The binder covers a surface made of an exposed strand and the helices beside it, with hydrophobic patches bordered by charged side chains. That surface belongs to a bacterial oxidoreductase of the SDR family, and the sequence used here may be just one domain of the protein. All structures and outcomes are computed, with binding predicted from a model's assessment of the interface and never measured.

The target's sequence is: MTDCNLTAKVVLVAGGAKNLGGLISREFASKGAKVVVHYHSQAAQQEAETTVQAVQRMGCEAFALQGDLTQPENVATLFEQAKDRFGRIDVAVNTVGKVLRKPIFK

The starting design, a 91-residue minibinder, is: QNLFGLKYLLEIDYKEKVKEGKKEIYKSGDVDLIDLEKEEKAEKKGLRPPKIRFKKNLTKEEAAKKSVEVVEKIQSGEIDPSKIKKVKVLN

Computed backbone of the complex, before any changes:
């Protein structure tokens, strides 16, 4: 049992459904964080739900959000929806490259 | 100003490397901490934004654990992202 140092923190994981992102989502949950699991398209929906369920089985809150982040308005929507659900976003973890960073600044 | 008041972005650039012959096939990645306010200011001035890069050539599992470790260190005060002035590499 690891320390839950991130209790009450909300972490958004862009590309969080599978592979590296899925691991990141689970690692933050192992420390007590609430996790927003972003996925790009319907092709990853099942993996996103599997990751959400894994976080929930650890006793943490999570939900999945779909968004094609090549469209800047979808980046804004993603952060709005995450904040609406959990009230805050403390950390964003980007596994999807520059498409996320540029819209954040606008 | 960044979207939604987010202060920090943790960026992971994960790449697989393949070497042939008696060489090893291995995966590596970088974990970068970016202060979004400082990045925005640097971009408006046409300057390179400051960041901290945590250990190069991590495996997928190591990068996931490092990303959590970095956030824990920020929370404990061991790392203070507001003091990021240049690109730095930390272990």
């Amino acid at each position: 049992m690891t320390d839950c140092n991130l209790t009450a923190k909300v972490v958004l994981v862009a590309g969080g459904a599978k592979n590296l992102g899925g691991l990141i989502s689970r690692e933050f949950a192992s420390k007590g964080a609430k996790v927003v699991v972003h996925y790009h398209s319907q092709a990853a929906q099942q993996e996103a739900e599997t990751t959400v369920q894994a976080v929930q089985r650890m006793g943490c809150e999570a939900f999945a959000l779909q968004g094609d982040l090549t469209q800047p308005e979808n980046v804004a929507t993603l952060f709005e929806q995450a904040k609406d659900r959990f009230g805050r976003i403390d950390v964003a973890v980007n596994t999807v490259g520059k498409v996320l960073r540029k819209p954040i600044f606008k | 100003q960044n979207l939604f008041g987010l202060k920090y972005l943790l960026e992971i650039d994960y790449k697989e490397k393949v070497k042939e012959g008696k060489k090893e096939i291995y995966k590596s990645g970088d974990v970068d901490l970016i202060d979004l306010e400082k990045e925005e200011k640097a971009e408006k001035k046409g300057l390179r934004p400051p960041k901290i890069r945590f250990k190069k050539n991590l495996t997928k599992e190591e990068a996931a654990k490092k990303s959590v470790e970095v956030v824990e260190k920020i929370q404990s005060g061991e790392i203070d992202p507001s003091k990021i002035k240049k690109v730095k590499v930390l272990n």

The binder's first strand pairs with the target's strand at A92 and N94. Its second helix lies across target L23, I24, E27, F28 and K31, its first helix reaches target F105, and its N-terminal loop rests near target F79. Every substitution is in the binder. Each candidate is made from, and compared with, the incumbent, meaning the best design so far.

What does E11N, in the binder's first strand, do? Predicted binding is stronger. The glutamate hydrogen-bonds to target N94 and forms a salt bridge with target R101. Asparagine gives up the salt bridge but keeps the hydrogen bond and still touches R101. A short, neutral amide may suit this spot beside the paired strands, though the contacts alone do not explain the gain. E11N is carried forward in the new incumbent.

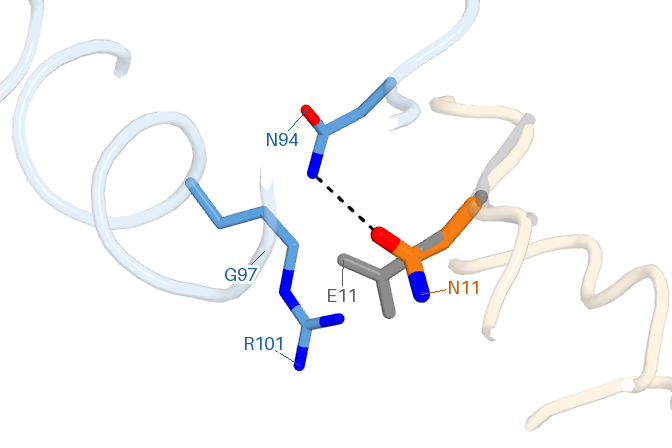
E11N is shown with target N94, G97 and R101, with the old side chain in gray, the new one in orange and the target's residues in blue. In every panel, a dashed line is a polar contact in that particular model; a bond that most other predictions lack is treated as absent in the text.

How does E39Q fare in the first helix? Predicted affinity is about the same. The glutamate forms a salt bridge with target R101, whereas the uncharged glutamine makes no lasting contact. That ion pair appears to contribute little, perhaps because water competes for both charges. The incumbent keeps E39.

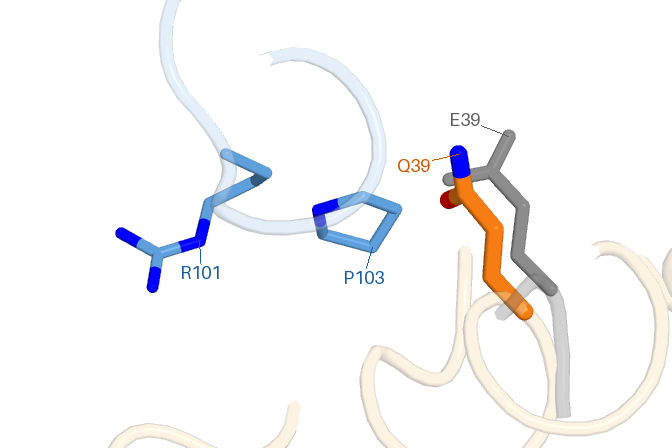
E39Q is shown with target R101 and P103.

Does N2A, in the N-terminal loop, make a difference? The candidate is predicted to bind about as well as the incumbent, which stays. The asparagine only grazes target F105, and alanine loses even that, so this position seems peripheral.

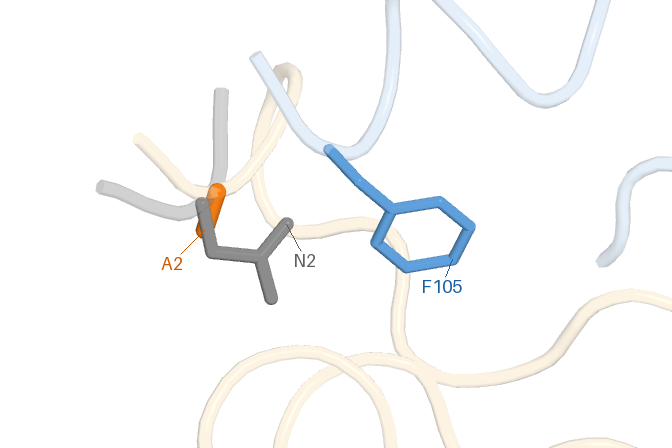
N2A is shown with target F105.

What follows from V68M in the second helix? Predicted binding hardly changes. Valine and methionine both lie against target E27, F28 and K31. Either can cover the aromatic ring and the aliphatic stems of the charged residues, and the longer chain finds no new partner. V68 remains.

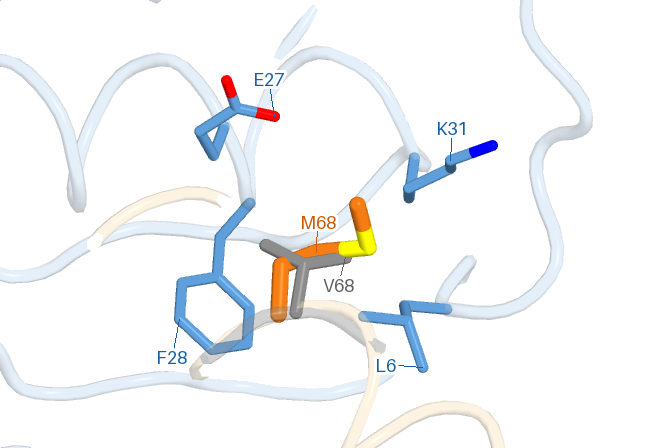
V68M is shown with target L6, E27, F28 and K31.

How does K65R, a turn earlier on that helix, compare? Predicted affinity holds level. The lysine rests against target E27, while arginine keeps the positive charge but only brushes it. Close contact here seems dispensable, and the substitution is not kept.

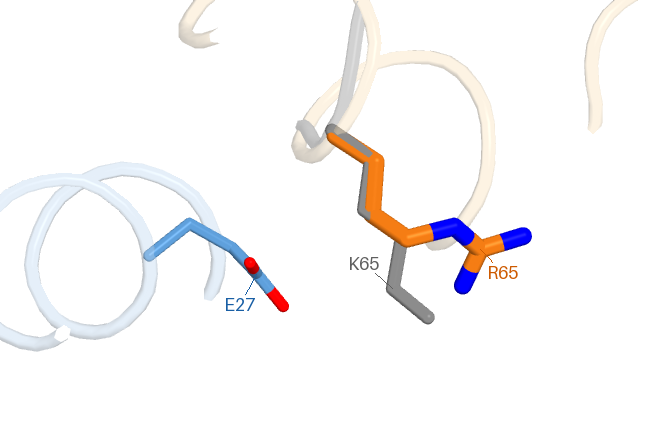
K65R is shown with target E27.

What is the effect of E37Y in the first helix? Predicted affinity falls. The glutamate lightly touches target F105, but the tyrosine finds no stable partner, and the binder settles in a different position. Binder L10 loses contact with target V93, binder I12 leaves target L20, and binder K7 approaches the like charge of target R88. The cost may come from this rearrangement, although the contacts do not show why tyrosine causes it. E37 stays.

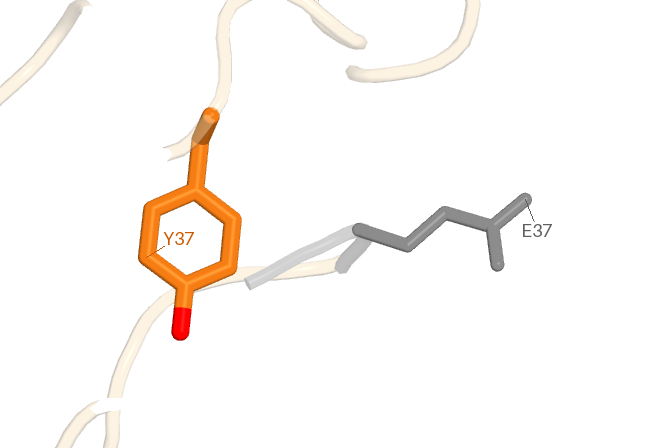
E37Y is shown with the old binder laid onto the new pose and no target residue near enough to be drawn.

What happens with L3I in the N-terminal loop? There is no clear change in predicted binding. In the incumbent, the leucine skims target P103, I104 and K106, and isoleucine skims only I104. Such glancing contact probably makes few demands on side-chain shape. The incumbent stands.

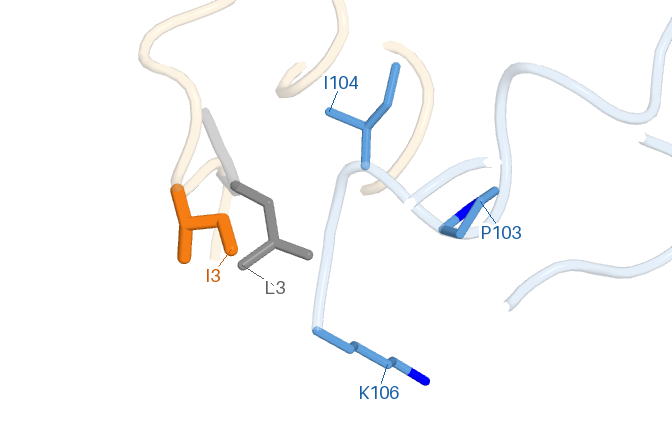
L3I is shown with target P103, I104 and K106.

Where does K65H leave the design? Predicted affinity is essentially unchanged. Histidine replaces the lysine's contact with target E27 with a hydrogen bond to it. Lysine, arginine and histidine thus perform alike, suggesting a tolerant site where an added hydrogen bond earns little. K65 is retained.

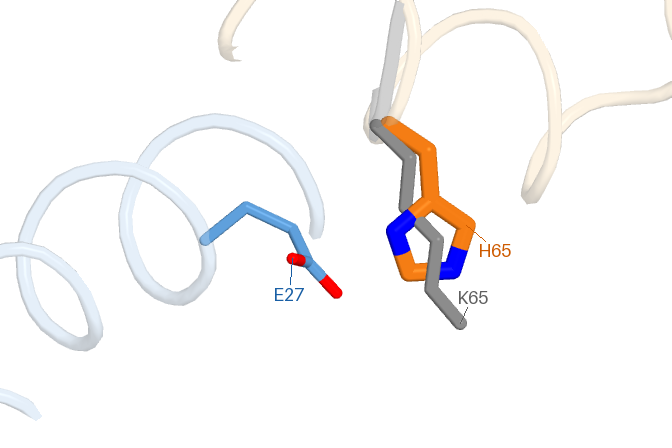
K65H is shown with target E27.

What do E40K in the first helix and S67A and E69D in the second do together? Predicted binding stays level. Binder position 40 loses a faint contact with target F105, alanine at 67 touches target F28 as serine does, and neither acid at 69 engages the target. The set, charge reversal included, is tolerated but not adopted.

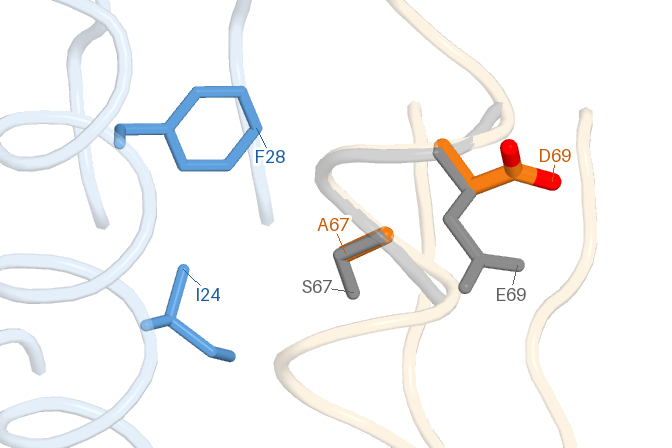
S67A and E69D are shown with target I24 and F28.

How do L9V and N11Q in the first strand fare with A64L in the second helix? This candidate is predicted to bind worse. Valine at 9 keeps target A92 and R101 but no longer reaches N94. Glutamine at 11 adds hydrogen bonds to R101 and the N94 backbone. Leucine at 64 extends beyond target L23 and I24 to E27, while binder K65 loses E27 and binder I12 loses target L20. The leucine may crowd the neighboring helices, but no single substitution can be blamed. Extra hydrogen bonds do not rescue the set, and it is dropped.

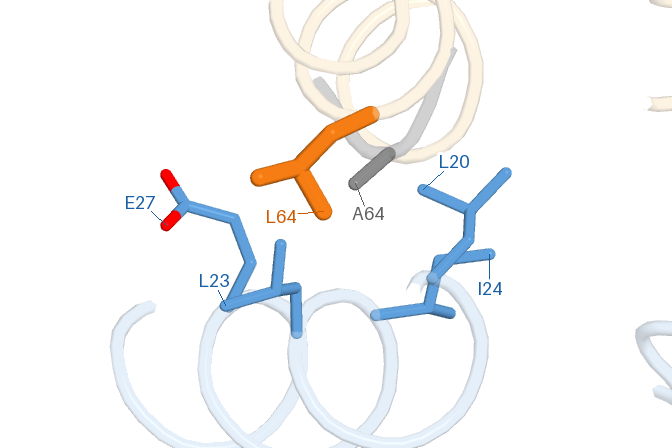
A64L is shown with target L20, L23, I24 and E27.

What results from I34Q, in the third strand, with K65R and E72K in the second helix? Predicted affinity falls sharply. Glutamine at 34 loses a light contact with target R101, and arginine at 65 stays against target E27. Binder E72 hydrogen-bonds to target N5 and forms a salt bridge with target K31. Lysine loses both interactions and sits near K31's positive charge, although it pairs with target D3, and the whole binder moves. Since K65R alone is neutral, the charge reversal is a plausible cause, but I34Q may contribute. None is kept.

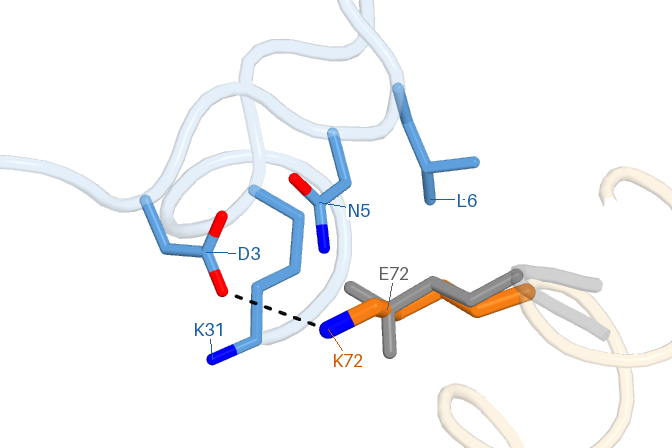
E72K is shown with target D3, N5, L6 and K31.

What about I12T in the first strand, combined with I34T and A64V? Predicted binding is much weaker. Binder I12 nestles among target L20, I24 and V93. Threonine preserves the backbone pairing with target N94 and adds a hydrogen bond there, but abandons those hydrophobic contacts. Position 34 again loses target R101, valine at 64 reaches target E27, and the binder is repositioned. A polar group in place of nonpolar cover could explain the drop, though the three effects cannot be separated. The incumbent stays.

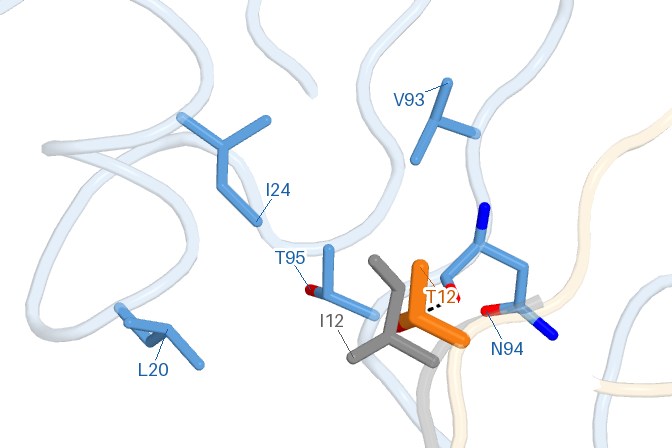
I12T is shown with target L20, I24, V93, N94 and T95.

Does V71Y, late in the second helix, alter things? The candidate is predicted to bind much as before. Tyrosine contacts target L6, F28 and V91, just as valine does. This hydrophobic patch apparently accommodates a ring without rewarding the bulk, so V71 is kept.

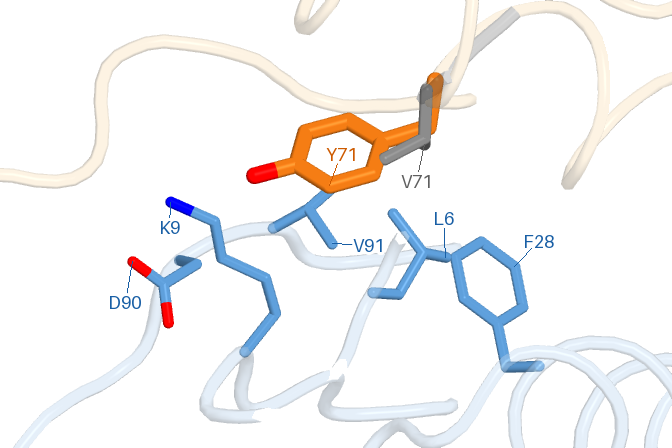
V71Y is shown with target L6, K9, F28, D90 and V91.

How does the design respond to L10K in the first strand with A64G and V71T in the second helix? Predicted affinity is far lower, and the model cannot place the binder reliably, so the new contacts are unknown. In the incumbent, L10 pairs with the backbone of target A92 and N94 and touches V93, A64 meets target L23 and I24, and V71 covers target L6, F28 and V91. The substitutions put a charge, a gap and a hydroxyl into these nonpolar sites, and glycine may also loosen the helix. Any of these could be responsible, and all are discarded.

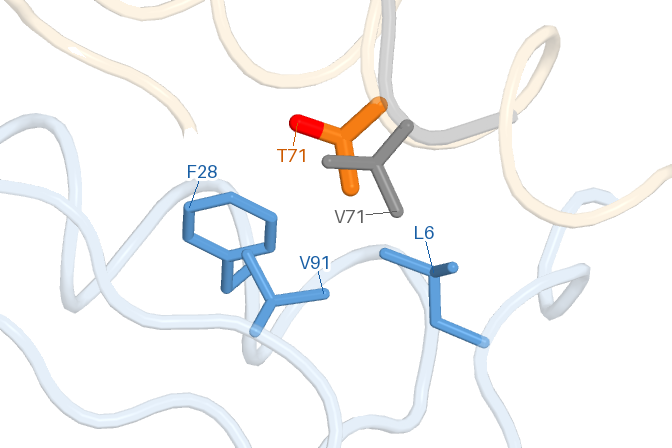
V71T is shown with target L6, F28 and V91.

What comes of the loop substitutions A42G and L47Q together with K60V in the second helix? Predicted affinity rises. Positions 42 and 47 have no persistent target contact before or after. The lysine at 60 lies against target L20 and L23, and valine keeps only L20. Elsewhere, binder L6 trades target I104 for I89 and D90, while binder I12 leaves target L20 and packs against N94. A compact nonpolar residue may suit L20 better than a charged one, but the loop changes could also act through the binder's fold. All three pass into the new incumbent.

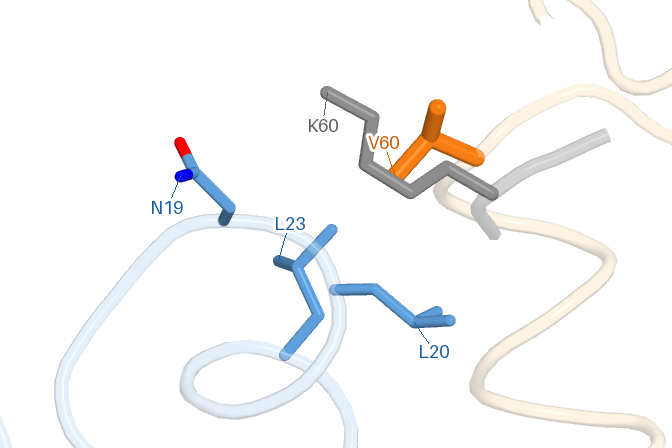
K60V is shown with target N19, L20 and L23.

What is the outcome of N11R, E39H and E72K together? The candidate is predicted to bind far worse. Arginine at 11 loses the hydrogen bond to target N94 and brings a positive charge near target R101. Histidine at 39 contacts R101, whereas the glutamate in this incumbent touches target F105. Lysine at 72 retains target L6 but loses N5 and the K31 salt bridge. Placing positive residues by these basic sites probably hurts, although no substitution is isolated. The incumbent is unchanged.

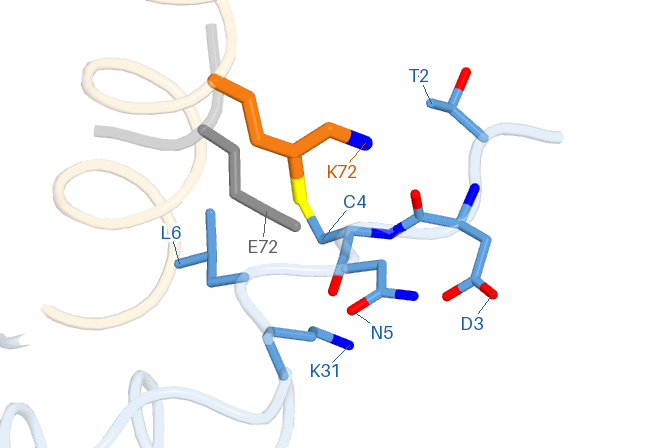
E72K is shown with target T2, D3, C4, N5, L6 and K31.

The best design overall carries E11N, A42G, L47Q and K60V. It is predicted to bind far better than the starting design, with a confidently modelled interface.

Its sequence is: QNLFGLKYLLNIDYKEKVKEGKKEIYKSGDVDLIDLEKEEKGEKKGQRPPKIRFKKNLTVEEAAKKSVEVVEKIQSGEIDPSKIKKVKVLN

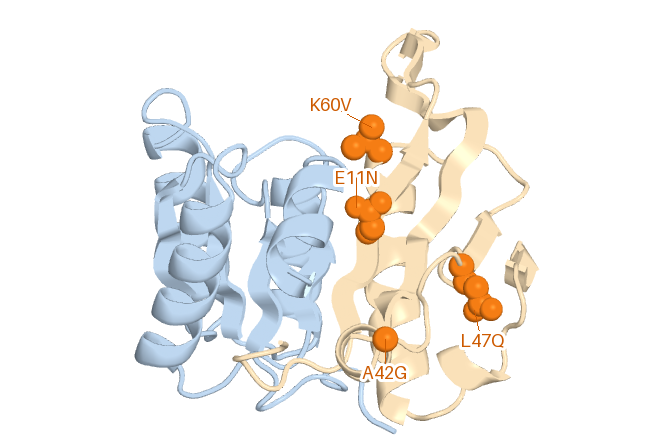
The whole final complex is shown with the target in pale blue, the binder in pale orange and the side chains that differ from the start as orange spheres.

For this target, the predictions favor a binder strand that pairs through positions 10 and 12 with target A92 and N94, with hydrophobic side chains at both positions to cover V93. Between them, they favor a short, neutral hydrogen-bonding partner for target N94. Asparagine at 11 is the only improvement traced to a single substitution. Binder F4 and L6 supply nonpolar cover around target F79, and binder I34 and L36 do the same at target F105.

Along the second helix, the favored pattern is valine at 60 against target L20, a small alanine at 64 against L23 and I24, residues with nonpolar surface at 68 and 71 over F28, and glutamate at 72 facing N5 and K31. The preferences at 60, 64 and 72, like those at 10 and 12, rest on combined substitutions and are less certain. Positions 2, 3 and 65 tolerate the changes tried, and extra bulk at 68 or 71 brings no predicted gain.

The predictions argue against tyrosine at binder position 37. More tentatively, they argue against positive charge at 11 or 72, polar residues at 10, 12 or 34, and either enlarging or removing the side chain at 64. Added hydrogen bonds alone are no guide to stronger predicted binding on this surface.